Side-chain edits in an antibody against a helix-turn-helix protein

Our target is a helix-turn-helix domain-containing protein from Bacillota. The site we are looking at is mostly helical, with hydrophobic side chains lying beside a glycine-containing loop and several polar and charged residues.

Here is the target sequence: MFNIAWKGADTLLKSNEAYKLVFREYPDVVNVEQMCEMLGGISTKTGYRLLKQNKIKHFKIGRSYKIPKLHIFEYLDVVQESNA

The binder is an antibody Fv, which starts as: VH: QVQLQQSGPRLVRPSQTLSLTCAISGDSISNLLVSWNWIRQSPSRGLEWLGYTYYSGSWRNDYAVSVKSRITVNPDTSRNQFTLQLNSVTPEDTALYYCARQYLLGLLQYWGQGTLVTVSS VL: QSALTQPASVSGSPGQSITISCTGTSSDIGRYGYVSWYQQHPDKAPKVLLYYNDLDMSGVSSRFSGSKSGNTASLTISGLQAEDQADYHCSSPSSSYPWVFGGGTKLTVL

The two are predicted to dock like this:
Amino acid sequence: MFNIAWKGADTLLKSNEAYKLVFREYPDVVNVEQMCEMLGGISTKTGYRLLKQNKIKHFKIGRSYKIPKLHIFEYLDVVQESNA
Amino acid sequence: QVQLQQSGPRLVRPSQTLSLTCAISGDSISNLLVSWNWIRQSPSRGLEWLGYTYYSGSWRNDYAVSVKSRITVNPDTSRNQFTLQLNSVTPEDTALYYCARQYLLGLLQYWGQGTLVTVSS
Amino acid sequence: QSALTQPASVSGSPGQSITISCTGTSSDIGRYGYVSWYQQHPDKAPKVLLYYNDLDMSGVSSRFSGSKSGNTASLTISGLQAEDQADYHCSSPSSSYPWVFGGGTKLTVL
């Protein structure tokens, strides 16, 4: 079991292709609200905190945070791998 | 929008099988990002995780050691629901039973309404 | 017997801050570095406040905050209000169980 949420490698859908399939209805680059939805419905305050702390790679256009989905997948993999 | 609706008998005799059903709306039981859990609560034991089922290309299960010899959790993809079967119950199995969906990062956000099951003669 | 130790009860006055502790072992909190917190009002299912230590849910008051050090996690409730009166549970994965829970803490708002 990958920790207690997912079991083994098959459970994690570890390829970027598996995450891309599951989250296909989100654009390739998301805003903070969409990122918060993907993480389970966390508050936007916590979403901004994760970005300011560089826990999730991102870039800005003006004052707007833009987050490539790939970097959200990397965050999910880091959390899951640290508990294996 | 995701809702878990529980059903099943509230009184079970000792030595019989406790059977509960959790119907899912607003999500698919085959969702690859979640697991489907049974958790019970009693004054003496508090909250106690019992087991789960999940889909990862095939159906997988795991169960708490304390009940592993007596428990089965089954998915029903055609009805979009999952069940708990606990065999050979005793009065110590009297508890409030919940189903719950676990999402990425261990998030247990959606819970059924709870079913108080009494095991007595 | 719960794997995680919480005080049985805590109390506070409106406007105060209180902290609820949750102490585990090297086989759960200490191993996985993961705690979730739930609020439970009478006759209701548990409601997740925080997961993965301090990820709060949309719609949960910012008065709830979490921290963790070693084998111990803490839930802090600032600006205590009457509706905060409830039972509070912590949980962690463990080496033996996917989820273990604390025994629960009854919070009384005086």

Binder residues carry H: for the heavy chain or L: for the light chain, and target residues have no prefix. Numbering is sequential along each chain. At the start, the heavy chain lies against Val22, Phe23, Met38 and Leu76, while the light chain follows the stretch from Leu39 to Leu50 and reaches Val79 and Asn83. Every structure and outcome we discuss is computed from a model of the interface, and none is measured.

1. The first mutant, H:Leu33Trp, ranks worse than the starting design. The leucine, in CDR-H1, rests against Val22 and Phe23, whereas tryptophan keeps only Val22. The binder shifts, bringing H:Leu105 onto Trp6 but separating H:Leu32 from Val22 and H:Leu104 from Phe23, and breaking the salt bridge between H:Arg60 and Asp10. The indole is probably too bulky here.

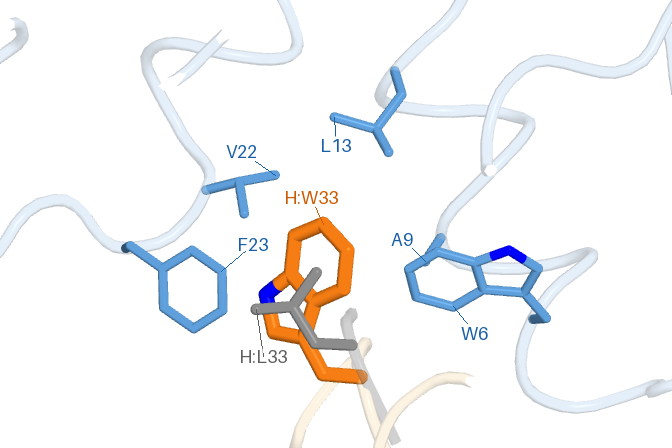
H:Leu33Trp near Val22 and Phe23, with the old side chain gray, the new one orange and target residues blue. These views use one predicted model apiece and draw its polar contacts as dashes; only those that persist from model to model count as bonds in the text.

2. Combining H:Ser56Leu, H:Tyr103Val and L:Ser58Tyr is predicted to be strongly deleterious. In the starting design, H:Ser56 touches Thr11, and L:Ser58 shares a backbone hydrogen bond with Gly41. H:Tyr103, in CDR-H3, lies over Met38 and Gly40 and hydrogen-bonds to the Met38 backbone. Valine has neither its reach nor its hydroxyl, but the mutant cannot be placed reliably, so the cause stays open.

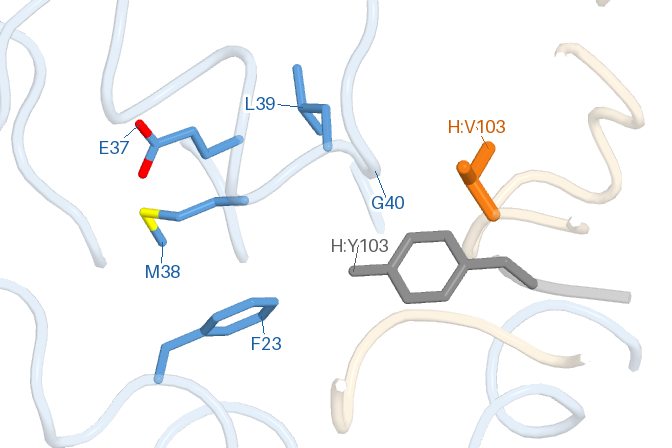
H:Tyr103Val beside Phe23, Met38 and Gly40.

3. With H:Gln102Ala, H:Leu105Gly and L:Asp56Arg, predicted affinity decreases sharply. Originally H:Gln102 grazes Ala5, H:Leu105 sits against Leu76 and Val79, and L:Asp56 hydrogen-bonds to Ser43 and Thr46. We have no dependable model of the new contacts. Glycine removes a hydrophobic side chain and may loosen CDR-H3, while arginine reverses a charge in CDR-L2, and either could contribute.

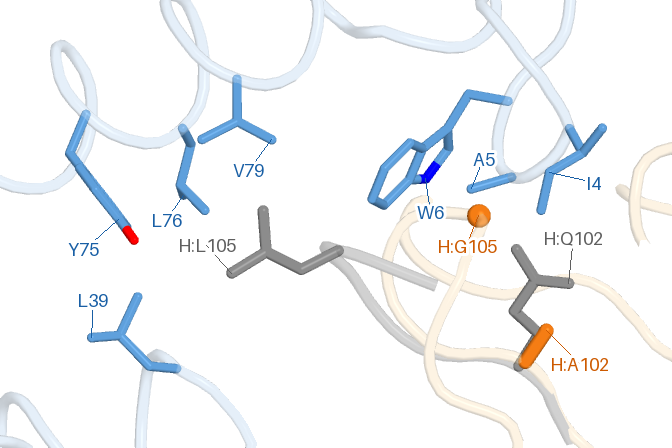
H:Leu105Gly and H:Gln102Ala laid onto the earlier pose, near Ala5, Leu76 and Val79.

4. The mutant carrying H:Leu104Asp, L:Tyr32Arg and L:Ser58Asp ranks far worse than the start, with no trustworthy binding arrangement. The original residues meet Phe23 and Leu76, Asn83, and Gly41, respectively. Burying an aspartate among the hydrophobic neighbors of H:Leu104 would probably be costly, although all three edits introduce charges.

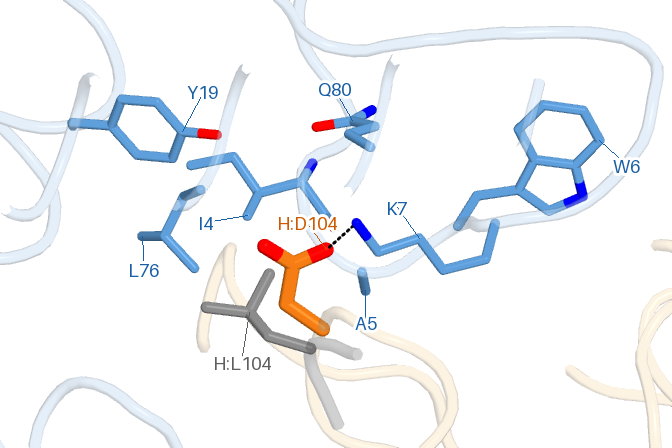
H:Leu104Asp with Trp6, Tyr19 and Leu76 around it.

5. Next come H:Ser56Asn, H:Leu107His and L:Tyr52Ser, which are computed to be highly unfavorable. Before the edits, these positions lie against Thr11, Gly40 and Val79, in that order; afterward, the binder's placement is uncertain. Histidine is more polar than leucine, and serine is much smaller than tyrosine, so lost nonpolar contact is a plausible reason.

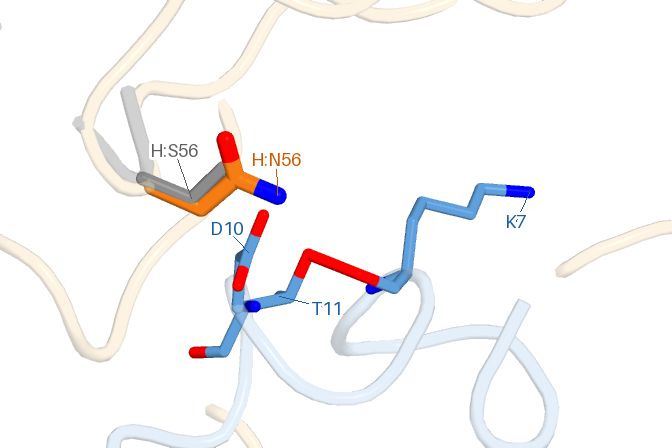
H:Ser56Asn superimposed on the earlier pose, beside Lys7, Asp10 and Thr11.

6. With H:Leu33Ala, H:Tyr54Arg and L:Ser94Thr, the modelled interface improves. Alanine only brushes Val22 and gives up Phe23, arginine loses the tyrosine's packing and hydrogen bond with Lys7, and neither residue at L:94 has a stable contact. As the binder moves, H:Leu32 trades Val22 for Leu21, H:Tyr103 gains Phe23 and L:Tyr34 gains Gln80, while H:Arg60 leaves Asp10 and H:Leu105 leaves Leu76. The benefit may come from this reseating, though we cannot credit any one edit. All three carry forward in the best design so far.

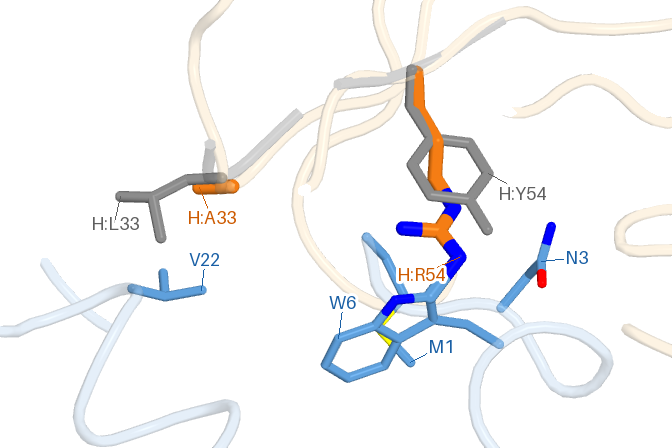
H:Tyr54Arg and H:Leu33Ala near Asn3, Trp6 and Val22, with the old binder laid onto the new pose.

7. Adding L:Arg31Val, L:Tyr32Gln and L:Asp54Leu to that design is predicted to be severely deleterious, and leaves no reliable pose. The two CDR-L1 residues originally just skim the region from Val79 to Glu81. L:Asp54, however, forms a salt bridge with Arg49 and hydrogen-bonds to it through its own backbone. Leucine cannot supply that charge pairing, which may explain part of the loss.

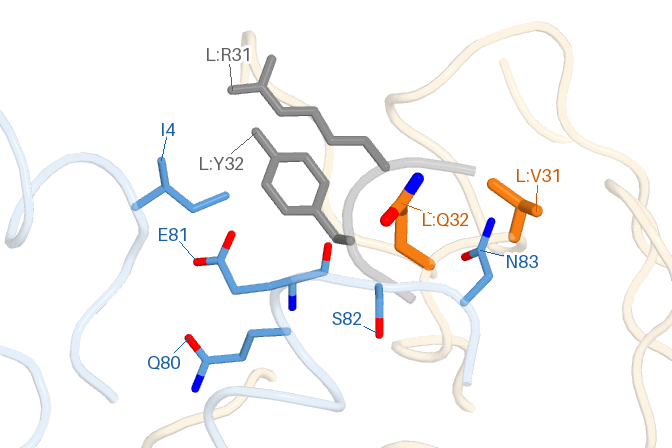
L:Tyr32Gln and L:Arg31Val placed on the earlier pose, near Gln80, Glu81 and Asn83.

8. The single edit L:Pro98Tyr is predicted to be neutral. Neither side chain holds a contact with the target from this CDR-L3 position. The pose adjusts, adding hydrogen bonds from H:Ser56 to Asp10 and from the L:Tyr32 backbone to Ser82, but these bring no clear advantage, and proline stays.

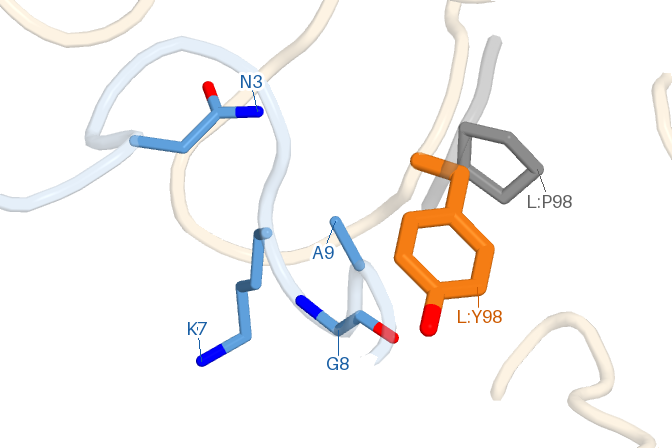
L:Pro98Tyr shown with Asn3, Lys7, Gly8 and Ala9.

9. In CDR-H1, H:Leu32Ile ranks about level with the best design so far. Leucine touches Leu21, and isoleucine touches both Leu21 and Val22. This hydrophobic patch seems content with either isomer, and the edit is not kept.

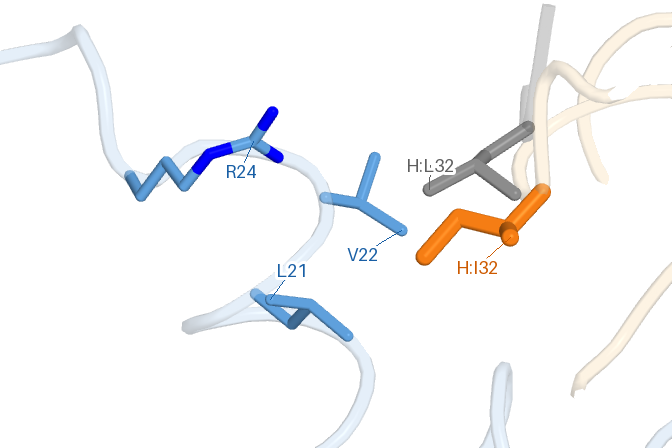
H:Leu32Ile next to Leu21, Val22 and Arg24.

10. After L:Tyr34Leu, predicted affinity is essentially unchanged. Both side chains lie against Val79 and Gln80, which suggests that nonpolar bulk suffices at this CDR-L1 position, even without a ring or hydroxyl. Tyrosine remains.

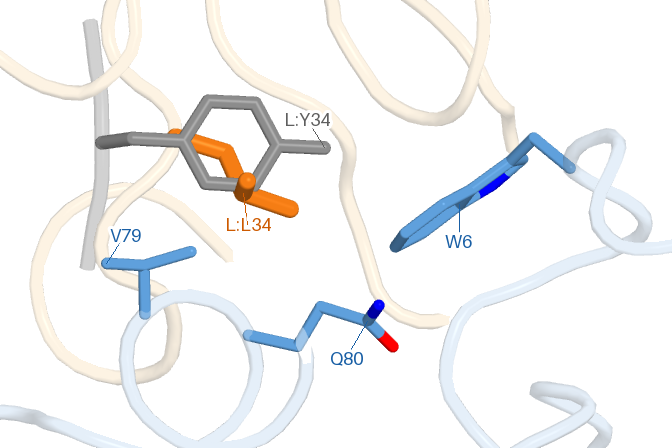
L:Tyr34Leu alongside Trp6, Val79 and Gln80.

11. When H:Leu104Thr, H:Leu105Ala and L:Tyr51Phe come together, the modelled interface deteriorates greatly. In the best design so far, the leucines meet Phe23 and Gln80, respectively, while L:Tyr51 leans on Ile42 and hydrogen-bonds to the Leu39 backbone. The new contacts are uncertain, but the edits shrink two CDR-H3 side chains and delete a hydroxyl, so packing and hydrogen bonding may both suffer.

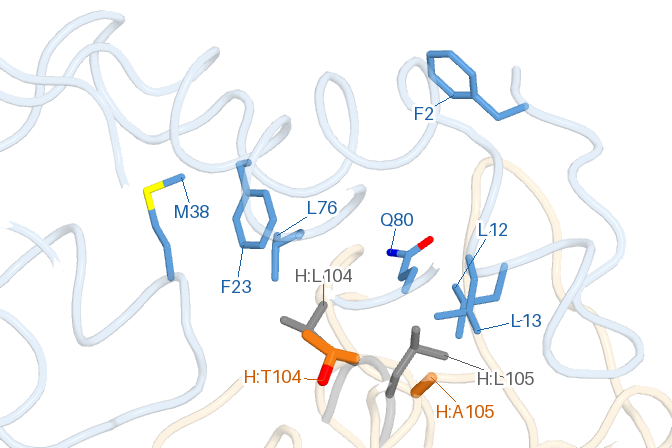
H:Leu105Ala and H:Leu104Thr among Phe23, Met38, Leu76 and Gln80.

12. The combination of H:Arg54Gly, L:Gly33Glu and L:Tyr51Asn is computed to be unfavorable. H:54 has no lasting contact either way. Where L:Gly33 hardly reaches the target, glutamate packs against Val79 and Ser82 and hydrogen-bonds to both. The shifted pose also brings H:Leu104 to Ile4 and L:Arg31 to the Ser82 backbone. Yet asparagine loses the framework tyrosine's hold on Leu39 and Ile42, and that loss may outweigh the additions.

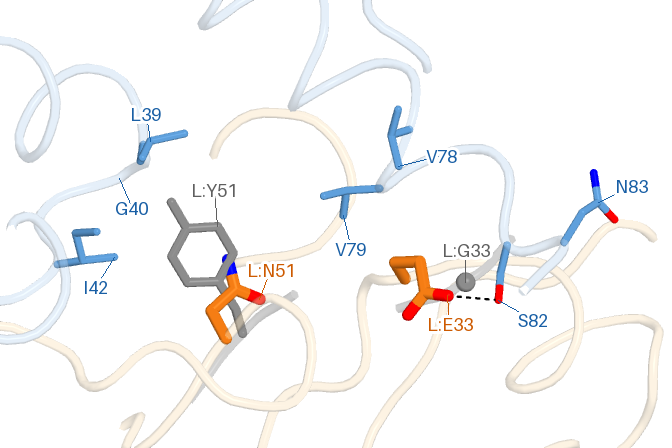
L:Gly33Glu and L:Tyr51Asn with Leu39, Ile42, Val79 and Ser82.

13. A mutant with H:Leu105Gly, L:Gly33Asp and L:Asp56Arg ranks far worse, and has no convincing pose. Beforehand, H:Leu105 meets Gln80, L:Gly33 lightly touches Val79, Gln80 and Asn83, and L:Asp56 hydrogen-bonds to Ser43 and Thr46. The glycine and arginine edits also appear together in mutant 3, which casts suspicion on the pair without separating them.

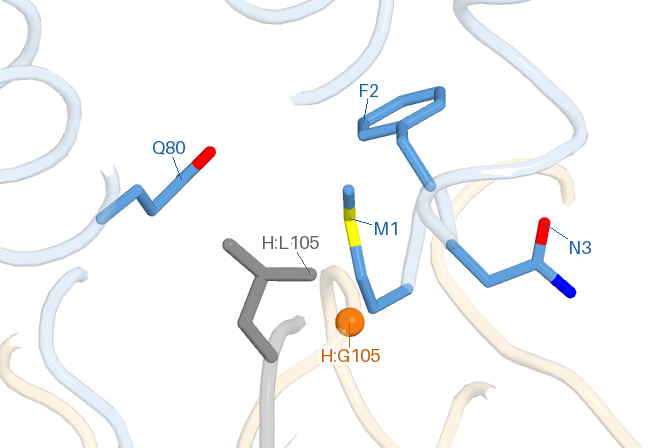
H:Leu105Gly overlaid on the earlier pose, near Phe2, Asn3 and Gln80.

14. For H:Arg54Tyr, H:Tyr103Ile and L:Asp54Glu, predicted affinity decreases steeply. The first edit restores the starting tyrosine at a position now out of steady contact. Isoleucine replaces the ring that spans Phe23, Met38 and Gly40, and has no hydroxyl for the Met38 backbone. Glutamate keeps the charge facing Arg49 but extends its reach. Either of those fits could be disturbed; without a credible pose we cannot tell.

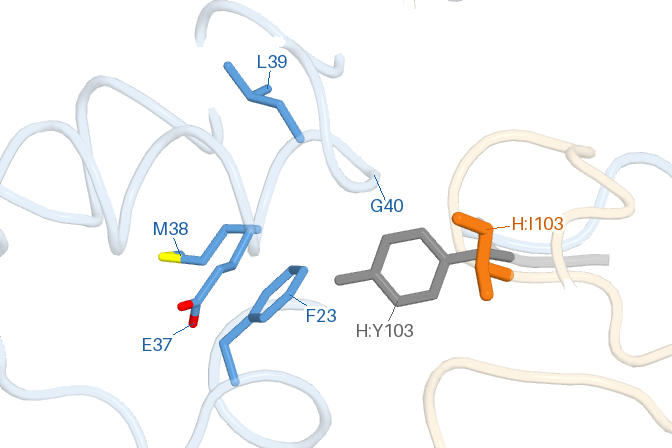
H:Tyr103Ile facing Phe23, Met38 and Gly40.

15. Together, H:Ser56Lys, H:Tyr103His and L:Tyr34Ile are computed to be very unfavorable, with the binder's position unresolved. H:Ser56 has no persistent contact at this stage, and L:Tyr34, against Val79 and Gln80, has already tolerated leucine. That points tentatively to H:Tyr103, since the smaller, more polar histidine may not span Phe23 and Met38 as well.

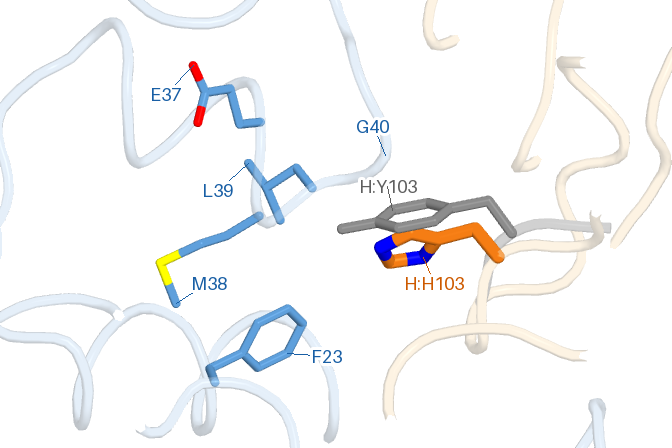
H:Tyr103His near Phe23 and the stretch from Glu37 to Gly40.

16. On its own, L:Asp56Tyr is predicted to be beneficial, and joins the best design so far. The backbone hydrogen bond with Ser43 survives, while the bond to Thr46 goes. As the pose shifts, L:Tyr52 also loses Leu76, and L:Leu55 loses Ile42 and Thr46. These contacts do not explain the improvement, but the aspartate side chain appears dispensable.

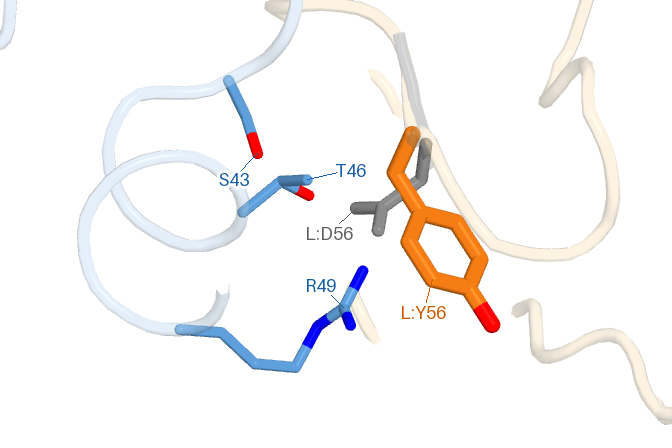
L:Asp56Tyr beside Ser43, Thr46 and Arg49.

17. With L:Tyr32Ser, L:Gly33Ser and L:Tyr52Ile added, the mutant ranks better, and all three are kept. L:32 gives up its backbone hydrogen bond to Asn83 and now only grazes it, while L:33 goes from grazing Asn83 to hydrogen-bonding with it. Isoleucine preserves the tyrosine's contact with Val79. In the adjusted pose, H:Leu105 gains Val79, L:Leu55 regains Thr46, and the L:Tyr56 backbone bonds to Thr46. Removing two large rings may let the loops settle more closely, though the edits' shares are unknown.

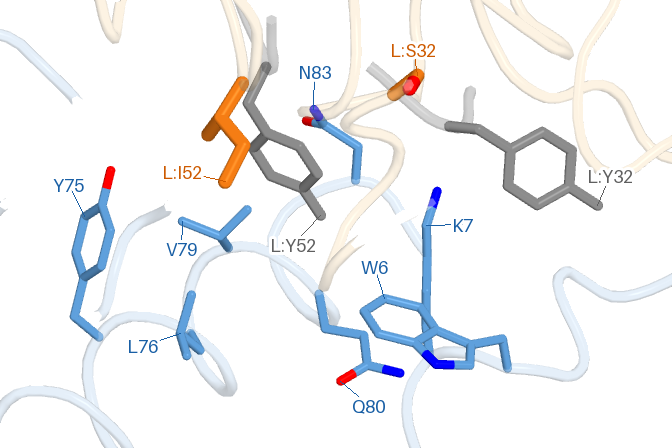
L:Tyr32Ser and L:Tyr52Ile with Leu76, Val79, Gln80 and Asn83.

The best design overall is mutant 17, which ranks far better than the start and has a confidently predicted interface. It carries H:Leu33Ala, H:Tyr54Arg, L:Tyr32Ser, L:Gly33Ser, L:Tyr52Ile, L:Asp56Tyr and L:Ser94Thr.

Its sequence is: VH: QVQLQQSGPRLVRPSQTLSLTCAISGDSISNLAVSWNWIRQSPSRGLEWLGYTRYSGSWRNDYAVSVKSRITVNPDTSRNQFTLQLNSVTPEDTALYYCARQYLLGLLQYWGQGTLVTVSS VL: QSALTQPASVSGSPGQSITISCTGTSSDIGRSSYVSWYQQHPDKAPKVLLYINDLYMSGVSSRFSGSKSGNTASLTISGLQAEDQADYHCSSPTSSYPWVFGGGTKLTVL

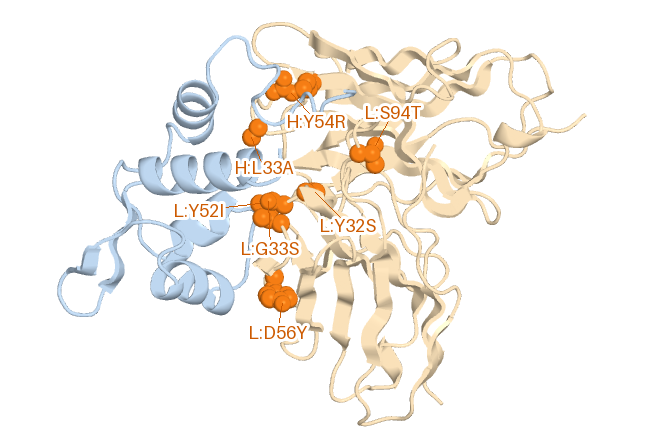
The whole final complex, with the target pale blue, the binder pale orange and side chains that differ from the start as orange spheres.

So what does this target want? The predictions favor a hydrophobic CDR-H3, with H:Tyr103 covering Phe23, Met38 and Gly40 and bonding to the Met38 backbone. Around it, H:Leu104 meets Phe23, H:Leu105 meets Leu76 and Val79, and H:Leu107 meets Gly40. Alanine is enough at H:33, and either leucine or isoleucine suits H:32.

On the light chain, they favor L:Tyr51 reaching the Leu39 backbone, L:Asp54 pairing with Arg49, and L:Leu55 resting on Thr46 and Leu50. Backbone hydrogen bonds tie L:56 to Ser43 and L:58 to Gly41, with tyrosine preferred over aspartate at L:56. Val79 takes nonpolar contact from L:34 and L:52, and a serine at L:33 offers Asn83 a hydrogen bond.

The predictions argue directly against tryptophan at H:33. More tentatively, because those edits come in groups, they argue against shrinking the CDR-H3 leucines or making them polar, replacing H:Tyr103, L:Tyr51 or L:Asp54, and putting arginine at L:56.